User: The target is a DUF4252 domain-containing protein from Tannerella.

Target sequence: MKTKYLLFILCIVYSGWASAQRHSLFDKYADQDDVTVINISKAMFKMMGGSFKKSSNAKIDKVDITGIVDKIDNLTILTSDKSGLKEKMYADFSAMIAKDRNYEELMRIKDGKSRVTFNIKKRGALINELIMLVNDENDFVIIQIAGSFTLKDVQNITSHVQ

Starting nanobody, numbered sequentially along the chain: QVQLVESGGGLVQPGGSLRLSCVASGFTKISDFFGGYGWFRQAPGKEREGLSRIFSLIVEFTSYSDSVKGRFTISRDNAKNTVYLQMNSLKPEDTAVYYCARLSRASIVDNRPLYWGQGTQVTVSS

Structure prediction before any mutation:
């Protein structure tokens, strides 16, 4: 009896897949009228692979982000410019990241009134999730990139913002 | 201060081409990195309509209205802080004042401008 309860507790903790899958905050905000949602699947990336136009920001370091497109499993973007809502989103997602020890803040950037944080979640030697919080005077953006990345891949992406 | 300045308008014959430019200034690097721009036009006595938009989040997204799809192309040169509209196969009904706009990042699926340029006149006439 007690041994089965301990095994269930360990399985629950080990099955952190639920927390890495999709947080309830994404679902909460994705259904709201004043939140714009973009979700791009791996299948869509493959279909768009040759027609992906490089971000003009990628040219600064001559980094071709098309080289990491095959490593992306899913991209989700939530954004709002509605007063009250955008601030609440920023607070809630910031708290979500701060509460989860599996997130590591890789970088924090302040540029005028703009704030960007880059957060990663590792699984073994690879990074399986990148979350970017972009807080600006006009809007809030959260970008979630799921996949299998190296630290170098993430550094190449983040170098465009600096 | 934030500014958007259009240029490249003028008189052109039907079937001709023009390239509009919009120089953006006063935005932060982070705002520009995760920013969006759109082209709009307003003919006399008509409402302003959205034509095209370009966003740069991680990858670049572009979209076009049905009235200009296949004829107009939006592009961006971040080194010059400039957005372009290449207009081909121009028709008399394309005659309008053309406006560049900075868009809300939340307007990836709609056209919600935050800042407007002054406009440039395009006239398509024989």
């Amino acid at each position: 009896m007690k041994t089965k309860y301990l095994l269930f507790i360990l399985c629950i903790v080990y099955s952190g897949w639920a927390s890495a899958q999709r947080h309830s905050l994404f679902d909460k905000y994705a259904d709201q009228d004043d939140v714009t949602v973009i979700n791009i699947s791996k299948a869509m990336f493959k279909m768009m692979g040759g027609s992906f136009k490089k971000s003009s920001n990628a040219k600064i370091d001559k980094v071709d982000i098309t080289g990491i497109v095959d490593k992306i499993d899913n991209l989700t973007i939530l954004t709002s410019d509605k007063s009250g809502l955008k601030e609440k989103m920023y607070a809630d997602f910031s708290a979500m990241i701060a509460k989860d020890r599996n997130y590591e803040e890789l970088m924090r950037i302040k540029d005028g009134k703009s704030r960007v944080t880059f957060n990663i979640k590792k699984r073994g030697a690879l990074i399986n999730e990148l979350i970017m919080l972009v807080n600006d005077e006009n809007d809030f953006v959260i970008i979630q990139i799921a996949g299998s990345f190296t630290l170098k891949d993430v550094q190449n992406i983040t170098s465009h913002v600096q | 201060q934030v500014q958007l300045v259009e240029s490249g308008g003028g008189l052109v014959q039907p079937g001709g081409s023009l390239r509009l430019s919009c120089v953006a200034s006063g935005f932060t690097k982070i705002s520009d990195f995760f920013g969006g721009y759109g082209w709009f036009r307003q003919a006399p006595g008509k409402e302003r309509e959205g034509l095209s938009r370009i966003f740069s989040l991680i990858v670049e997204f572009t979209s076009y209205s049905d009235s200009v799809k296949g004829r107009f192309t939006i592009s961006r040169d971040n080194a010059k802080n400039t957005v372009y509209l290449q207009m081909n196969s121009l028709k008399p009904e394309d005659t309008a004042v053309y406006y560049c706009a900075r868009l809300s990042r939340a307007s990836i699926v709609d056209n919600r401008p935050l800042y407007w340029g002054q406009g440039t006149q395009v006239t398509v006439s024989s």

Model: All structures and changes in binding discussed here are computed predictions, unconfirmed by measurement.

User: What does Val109→Tyr in the binder's CDR3 do?

Model: Predicted affinity increases greatly, making this the best design so far. Valine has no stable partner, whereas tyrosine rests against target Thr36 and hydrogen-bonds to the backbone of target Val37. Its extra reach probably anchors it to this strand. The binder also repositions, gaining contacts with target Phe45 and Ile60.

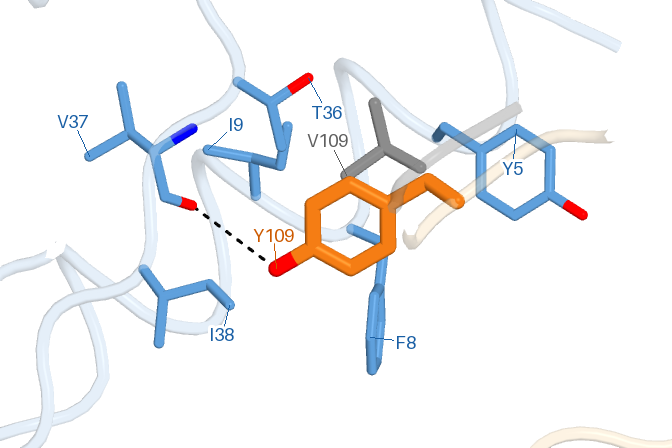
Val109→Tyr near target Thr36 and Val37, with the old side chain gray, the new one orange and target residues blue. Each close-up shows one of several predicted models, with close polar atoms joined by dashes; the text goes by what most predictions agree on, which may be fewer bonds.

User: Keeping Tyr109, what about Ala106→Ser?

Model: It comes out far behind in the prediction. Serine retains alanine's backbone hydrogen bond to target Thr36 and adds bonds to target Thr79 and Ser80. However, the binder moves and CDR2 loses target Phe45 and Ile60, which may outweigh those bonds.

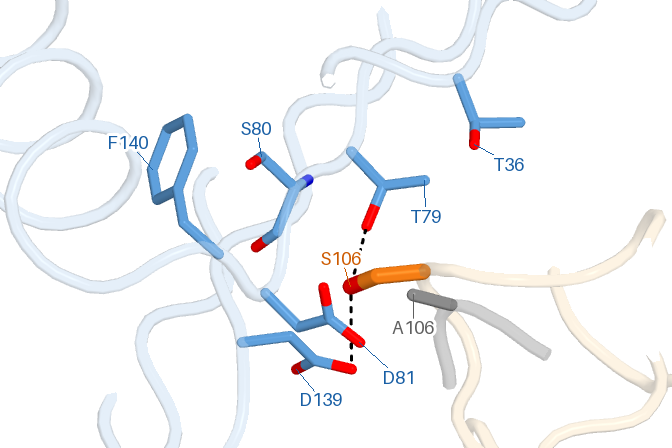
Ala106→Ser beside target Thr36, Thr79 and Ser80.

User: How does Arg105→Pro + Ser107→Gly + Tyr109→Arg fare?

Model: The predicted effect is strongly negative. Proline gives up salt bridges to target Asp136 and Asp139, plus a backbone hydrogen bond. Binder Arg109 still meets target Thr36, and position 107 remains unengaged. Proline and glycine may also reshape CDR3, but their effects cannot be separated.

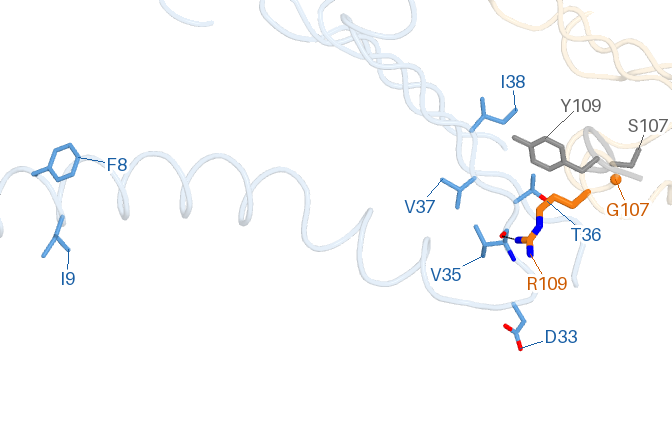
Tyr109→Arg and Ser107→Gly with target Val35, Thr36 and Val37.

User: And Ile58→Leu + Val59→Ile + Arg105→Leu?

Model: Predicted affinity decreases. In CDR2, Leu58 adds target Ile65 and Leu75, while Ile59 exchanges target Phe45 for Met48 and Phe52. Binder Leu105 loses arginine's salt bridges and backbone bond and only grazes the surface, so a looser CDR3 may cancel any gain.

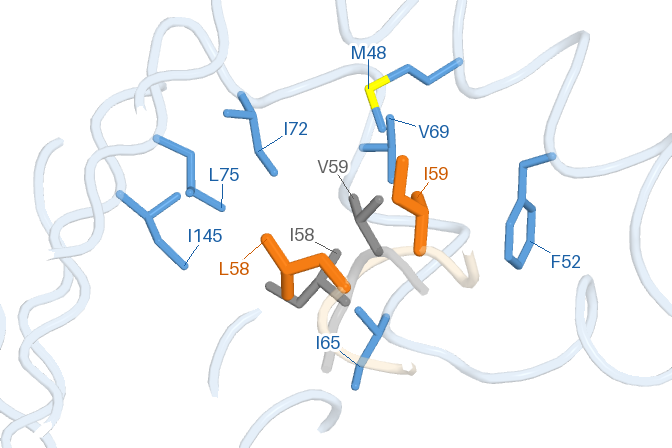
Ile58→Leu and Val59→Ile among target Met48, Phe52, Ile65 and Leu75.

User: What happens with Thr28→Ala + Val59→Asp + Ala106→Lys?

Model: This is expected to reduce affinity sharply. The original residues touch target Asp111, Phe45 and the Thr79 region, respectively, but the variant cannot be placed reliably. Charge beside an aromatic ring and crowding at binder position 106 are possible causes.

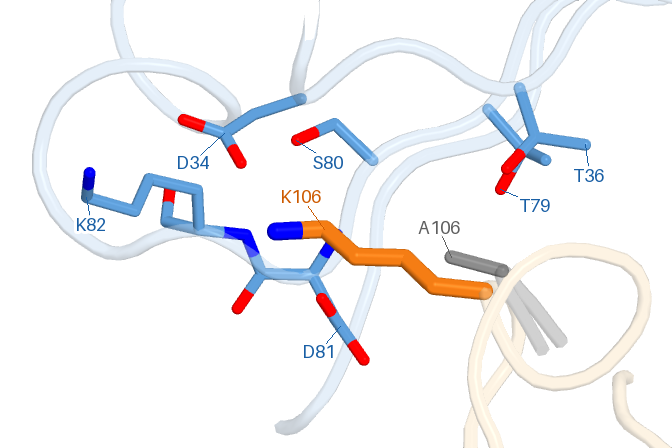
Ala106→Lys overlaid on the earlier pose, near target Thr79, Ser80 and Asp81.

User: What about Arg53→Lys + Val59→Leu + Arg112→Ser?

Model: The variant falls far behind in the prediction. Binder Leu59 reaches more hydrophobic residues, and position 53 loses only a marginal contact. Binder Ser112 cannot replace arginine's salt bridge to target Asp81, a plausible cost, though not an isolated one.

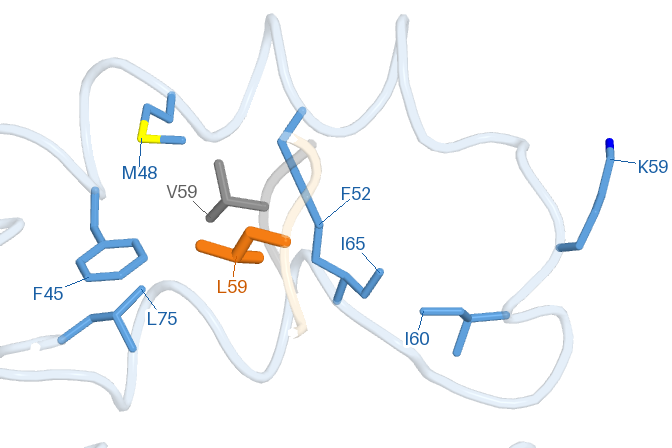
Val59→Leu among target Phe45, Phe52, Ile65 and Leu75.

User: How about Ile108→Thr + Tyr109→His + Leu114→Trp?

Model: Predicted affinity decreases greatly. Binder Thr108 loses target Ile38, and His109 keeps none of tyrosine's steady contacts. Binder Trp114 adds target Asp139, apparently too little to offset CDR3's reduced contact with the strand.

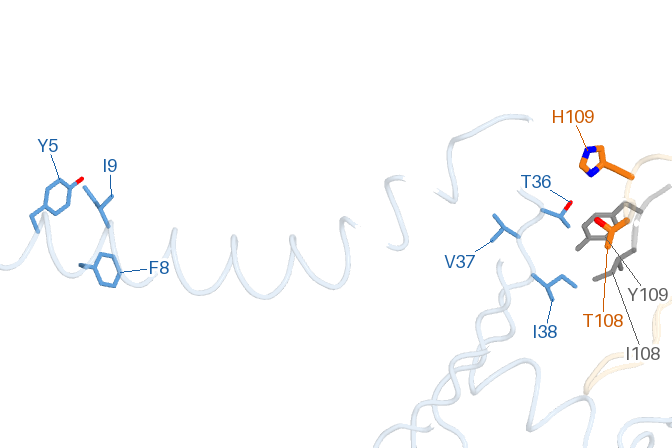
Tyr109→His and Ile108→Thr by target Thr36, Val37 and Ile38.

User: What follows from Phe33→Glu + Phe61→Tyr + Arg105→Ser?

Model: The predicted effect is strongly negative. No dependable arrangement emerges, so the new contacts are unknown. Beforehand, binder Phe33 meets target His160 and Val161, binder Phe61 meets target Ile38 and Ile40, and binder Arg105 pairs with aspartates. The variant may disturb all three CDRs at once.

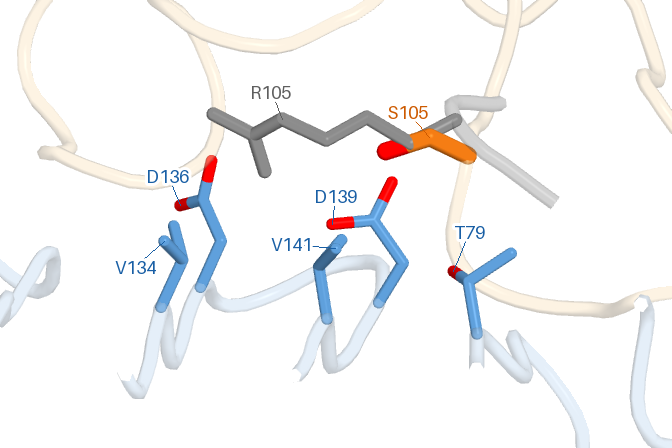
Arg105→Ser overlaid on the earlier pose, near target Asp136 and Asp139.

User: And Ala106→Thr + Arg112→Ile + Tyr115→Leu?

Model: This also comes out far behind in the prediction, with its placement uncertain. Isoleucine cannot form arginine's salt bridge to target Asp81, and branched threonine might crowd alanine's site by target Thr79. Binder Tyr115 has only a faint contact to lose.

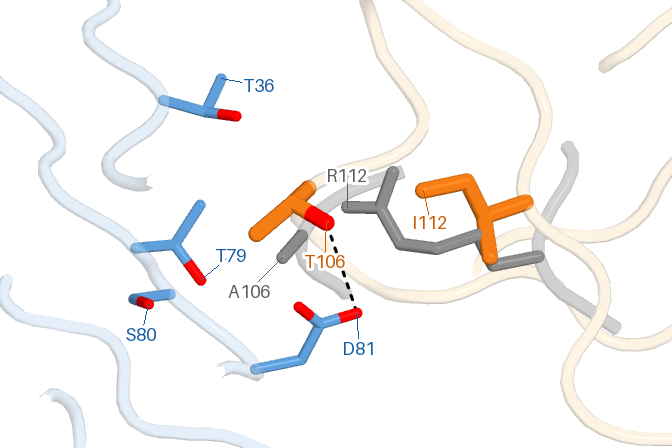
Ala106→Thr and Arg112→Ile with target Thr79, Ser80 and Asp81.

User: What does Ser56→Asn + Arg105→Leu + Ala106→Ser do?

Model: It is expected to enhance affinity, and all three join Tyr109 in the best design so far. Binder Leu105 loses the salt bridges but keeps the backbone bond to target Asp139 and contact with Val141. Binder Ser106 now hydrogen-bonds to target Thr36, Thr79, Ser80, Asp81 and Asp139, while position 56 still has no lasting partner.

Ser106 alone and Leu105 in another combination both come out behind. These neighbors may together seat CDR3 differently, although a role for binder Asn56 cannot be excluded.

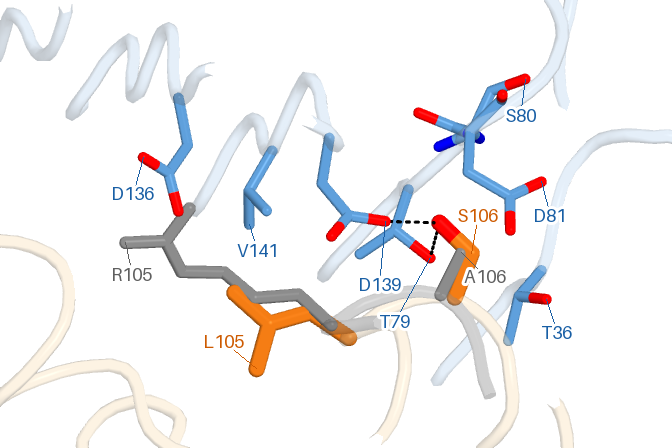
Ala106→Ser and Arg105→Leu beside target Thr79, Asp81, Asp139 and Val141.

User: On that design, what about Asp32→Asn + Gly35→Ala + Ile58→Leu?

Model: Predicted affinity increases, so this becomes the best design so far. At binder position 58, isoleucine touches target Met132 and Ile143, whereas leucine nestles among target Ile65, Ile143, Ile145 and Ile157. A better hydrophobic fit is plausible. Neither CDR1 position has a steady contact before or after, but both could contribute indirectly.

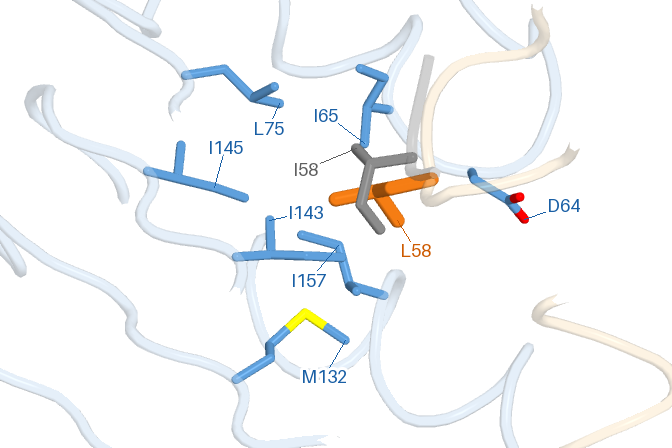
Ile58→Leu among target Ile65, Ile143, Ile145 and Ile157.

User: Carrying those forward, how does Ser106→Asp fare?

Model: The predicted effect is negative. Aspartate still bonds to target Thr36 and Thr79 but loses serine's bonds to Ser80, Asp81 and Asp139. It also brings negative charge close to target Asp81, probably causing repulsion.

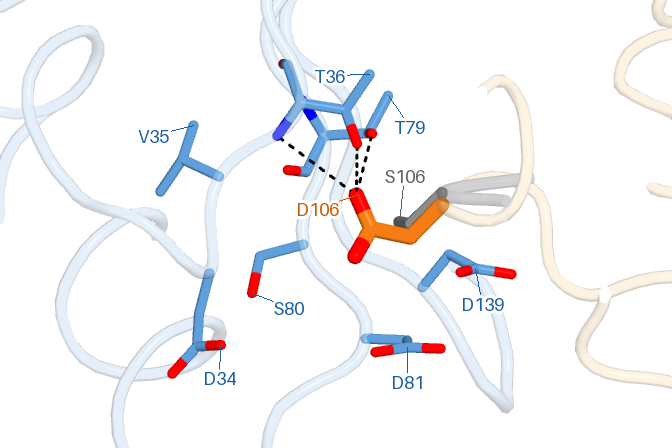
Ser106→Asp near target Thr36, Thr79, Asp81 and Asp139.

User: What about Leu57→Ile in CDR2?

Model: Predicted affinity decreases steeply. Leucine lies against target Ile77 and Val141, whereas isoleucine only skims Ile77 and Ile143. The binder moves, losing other hydrophobic contacts. Branching nearer the backbone seems to fit these strands poorly, despite the unchanged size.

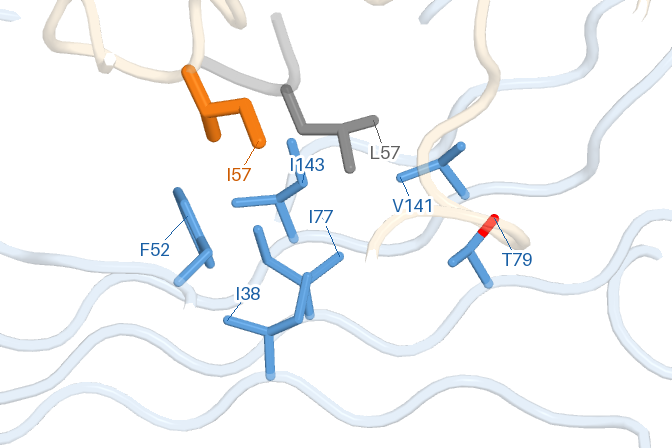
Leu57→Ile with target Ile77, Val141 and Ile143.

User: And Arg102→Leu in CDR3?

Model: It lands far behind in the prediction. Arginine merely brushes target Asp136 and leucine has no stable partner, so direct contacts do not explain the size of the loss. CDR1 loses some contacts as the binder resettles, suggesting that arginine may support loop shape.

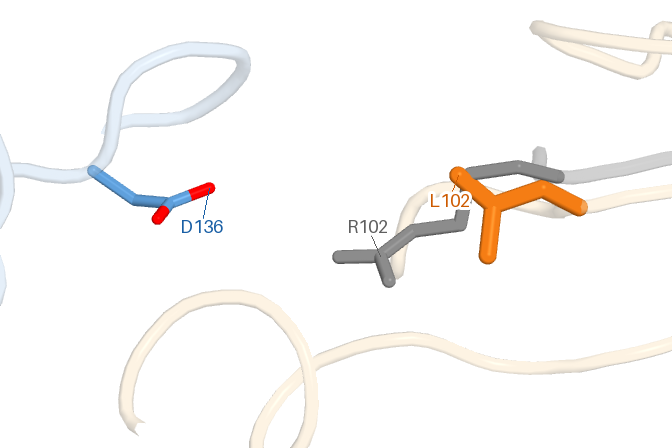
Arg102→Leu near target Asp136.

User: How does Phe33→Met + Val59→Tyr + Thr62→Ile compare?

Model: It is expected to reduce affinity greatly. Binder Met33 leaves target His160 and Val161 for Ile60, binder Tyr59 leaves target Leu75 for Met48 and Phe52, and position 62 loses a glancing contact. The new contacts apparently fail to compensate, though no single substitution can be blamed.

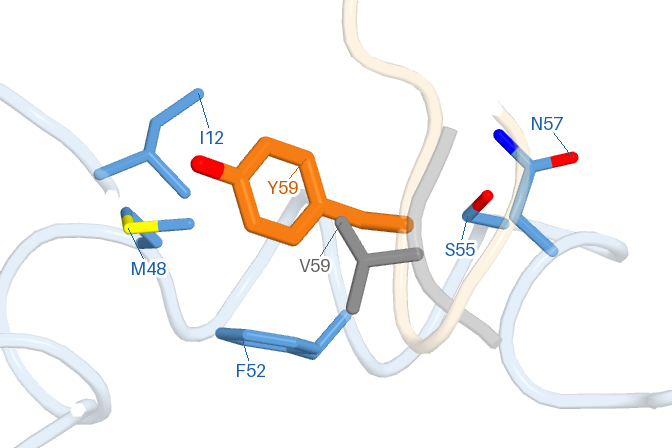
Val59→Tyr near target Met48 and Phe52, with the old binder overlaid on the new pose.

User: What does Ile108→Tyr do?

Model: Its predicted effect is strongly negative. Both side chains meet target Ile38, but binder Phe34, Leu57 and Leu58 lose target Val161, Val141 and Ile143, respectively. The larger ring may disturb packing across the interface, despite new CDR2 contacts with target Met48.

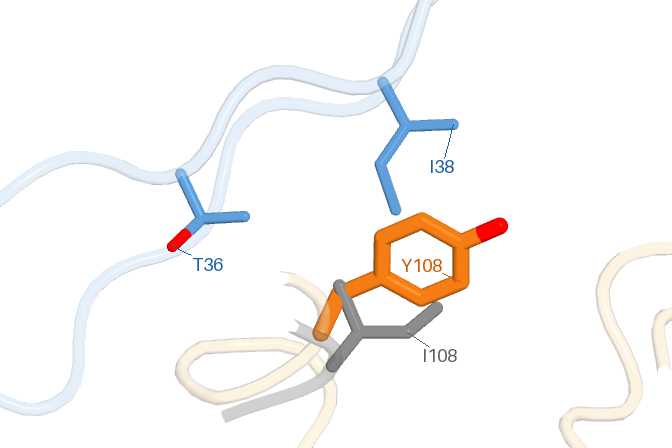
Ile108→Tyr beside target Thr36 and Ile38.

User: What about Leu58→Tyr + Glu60→Met + Leu105→Arg?

Model: Predicted affinity decreases sharply. Binder Tyr58 and Met60 gain backbone bonds to target Asp64 and Asp61, and binder Arg105 regains its salt bridges. Yet Tyr58 loses target Ile145, binder Leu57 loses target Val141, and binder Ser104 loses its bond to target Asp139. The contacts give no clear cause, but fit may matter more than added polar bonds.

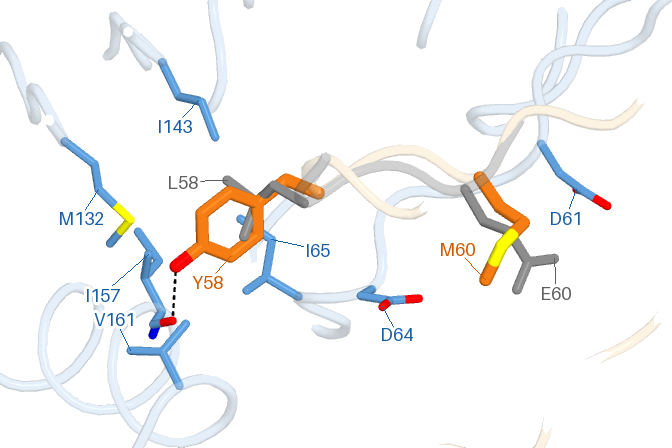
Leu58→Tyr and Glu60→Met with target Asp61, Asp64, Ile65 and Ile157.

User: Which design is best overall?

Model: The one carrying Asp32→Asn + Gly35→Ala + Ser56→Asn + Ile58→Leu + Arg105→Leu + Ala106→Ser + Val109→Tyr. It comes out far ahead of the start in the prediction, with a confidently modelled interface.

Final sequence: QVQLVESGGGLVQPGGSLRLSCVASGFTKISNFFAGYGWFRQAPGKEREGLSRIFNLLVEFTSYSDSVKGRFTISRDNAKNTVYLQMNSLKPEDTAVYYCARLSLSSIYDNRPLYWGQGTQVTVSS

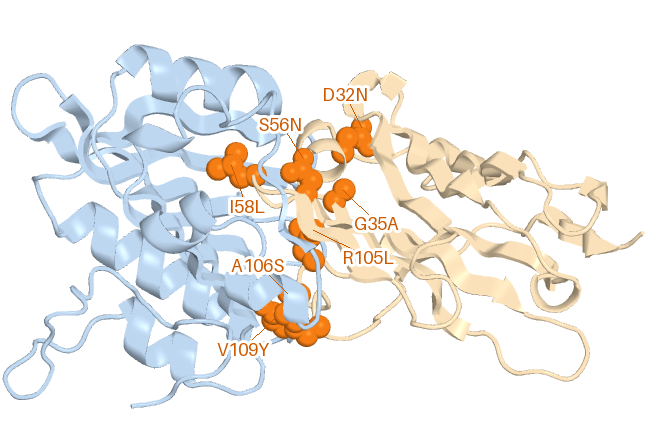
The final complex, with the target pale blue, the binder pale orange and side chains that differ from the start as orange spheres.

User: What does this target want from a binder?

Model: The predictions favor closely fitting hydrophobic side chains across the target's strands and adjoining helix. In CDR1, Ile30, Phe33 and Phe34 gather around target Val161. In CDR2, Leu57 covers target Ile77 and Val141, Leu58 fits the cluster around target Ile143, and Phe61 meets target Ile38 and Ile40.

In CDR3, they favor tyrosine at 109 against target Thr36, the clearest single gain, with isoleucine at 108. Small, neutral Ser106 bonds to the target's acidic loops, but is favored only in the company of Leu105 and Asn56. Binder Arg112 supplies a positive partner for target Asp81, and binder Arg102 appears worth keeping despite little direct contact.

The predictions argue against isoleucine at binder position 57, leucine at 102, negative charge at 106 and a bulky ring at 108. They also caution against adding hydrogen bonds or salt bridges at the expense of the surrounding packing.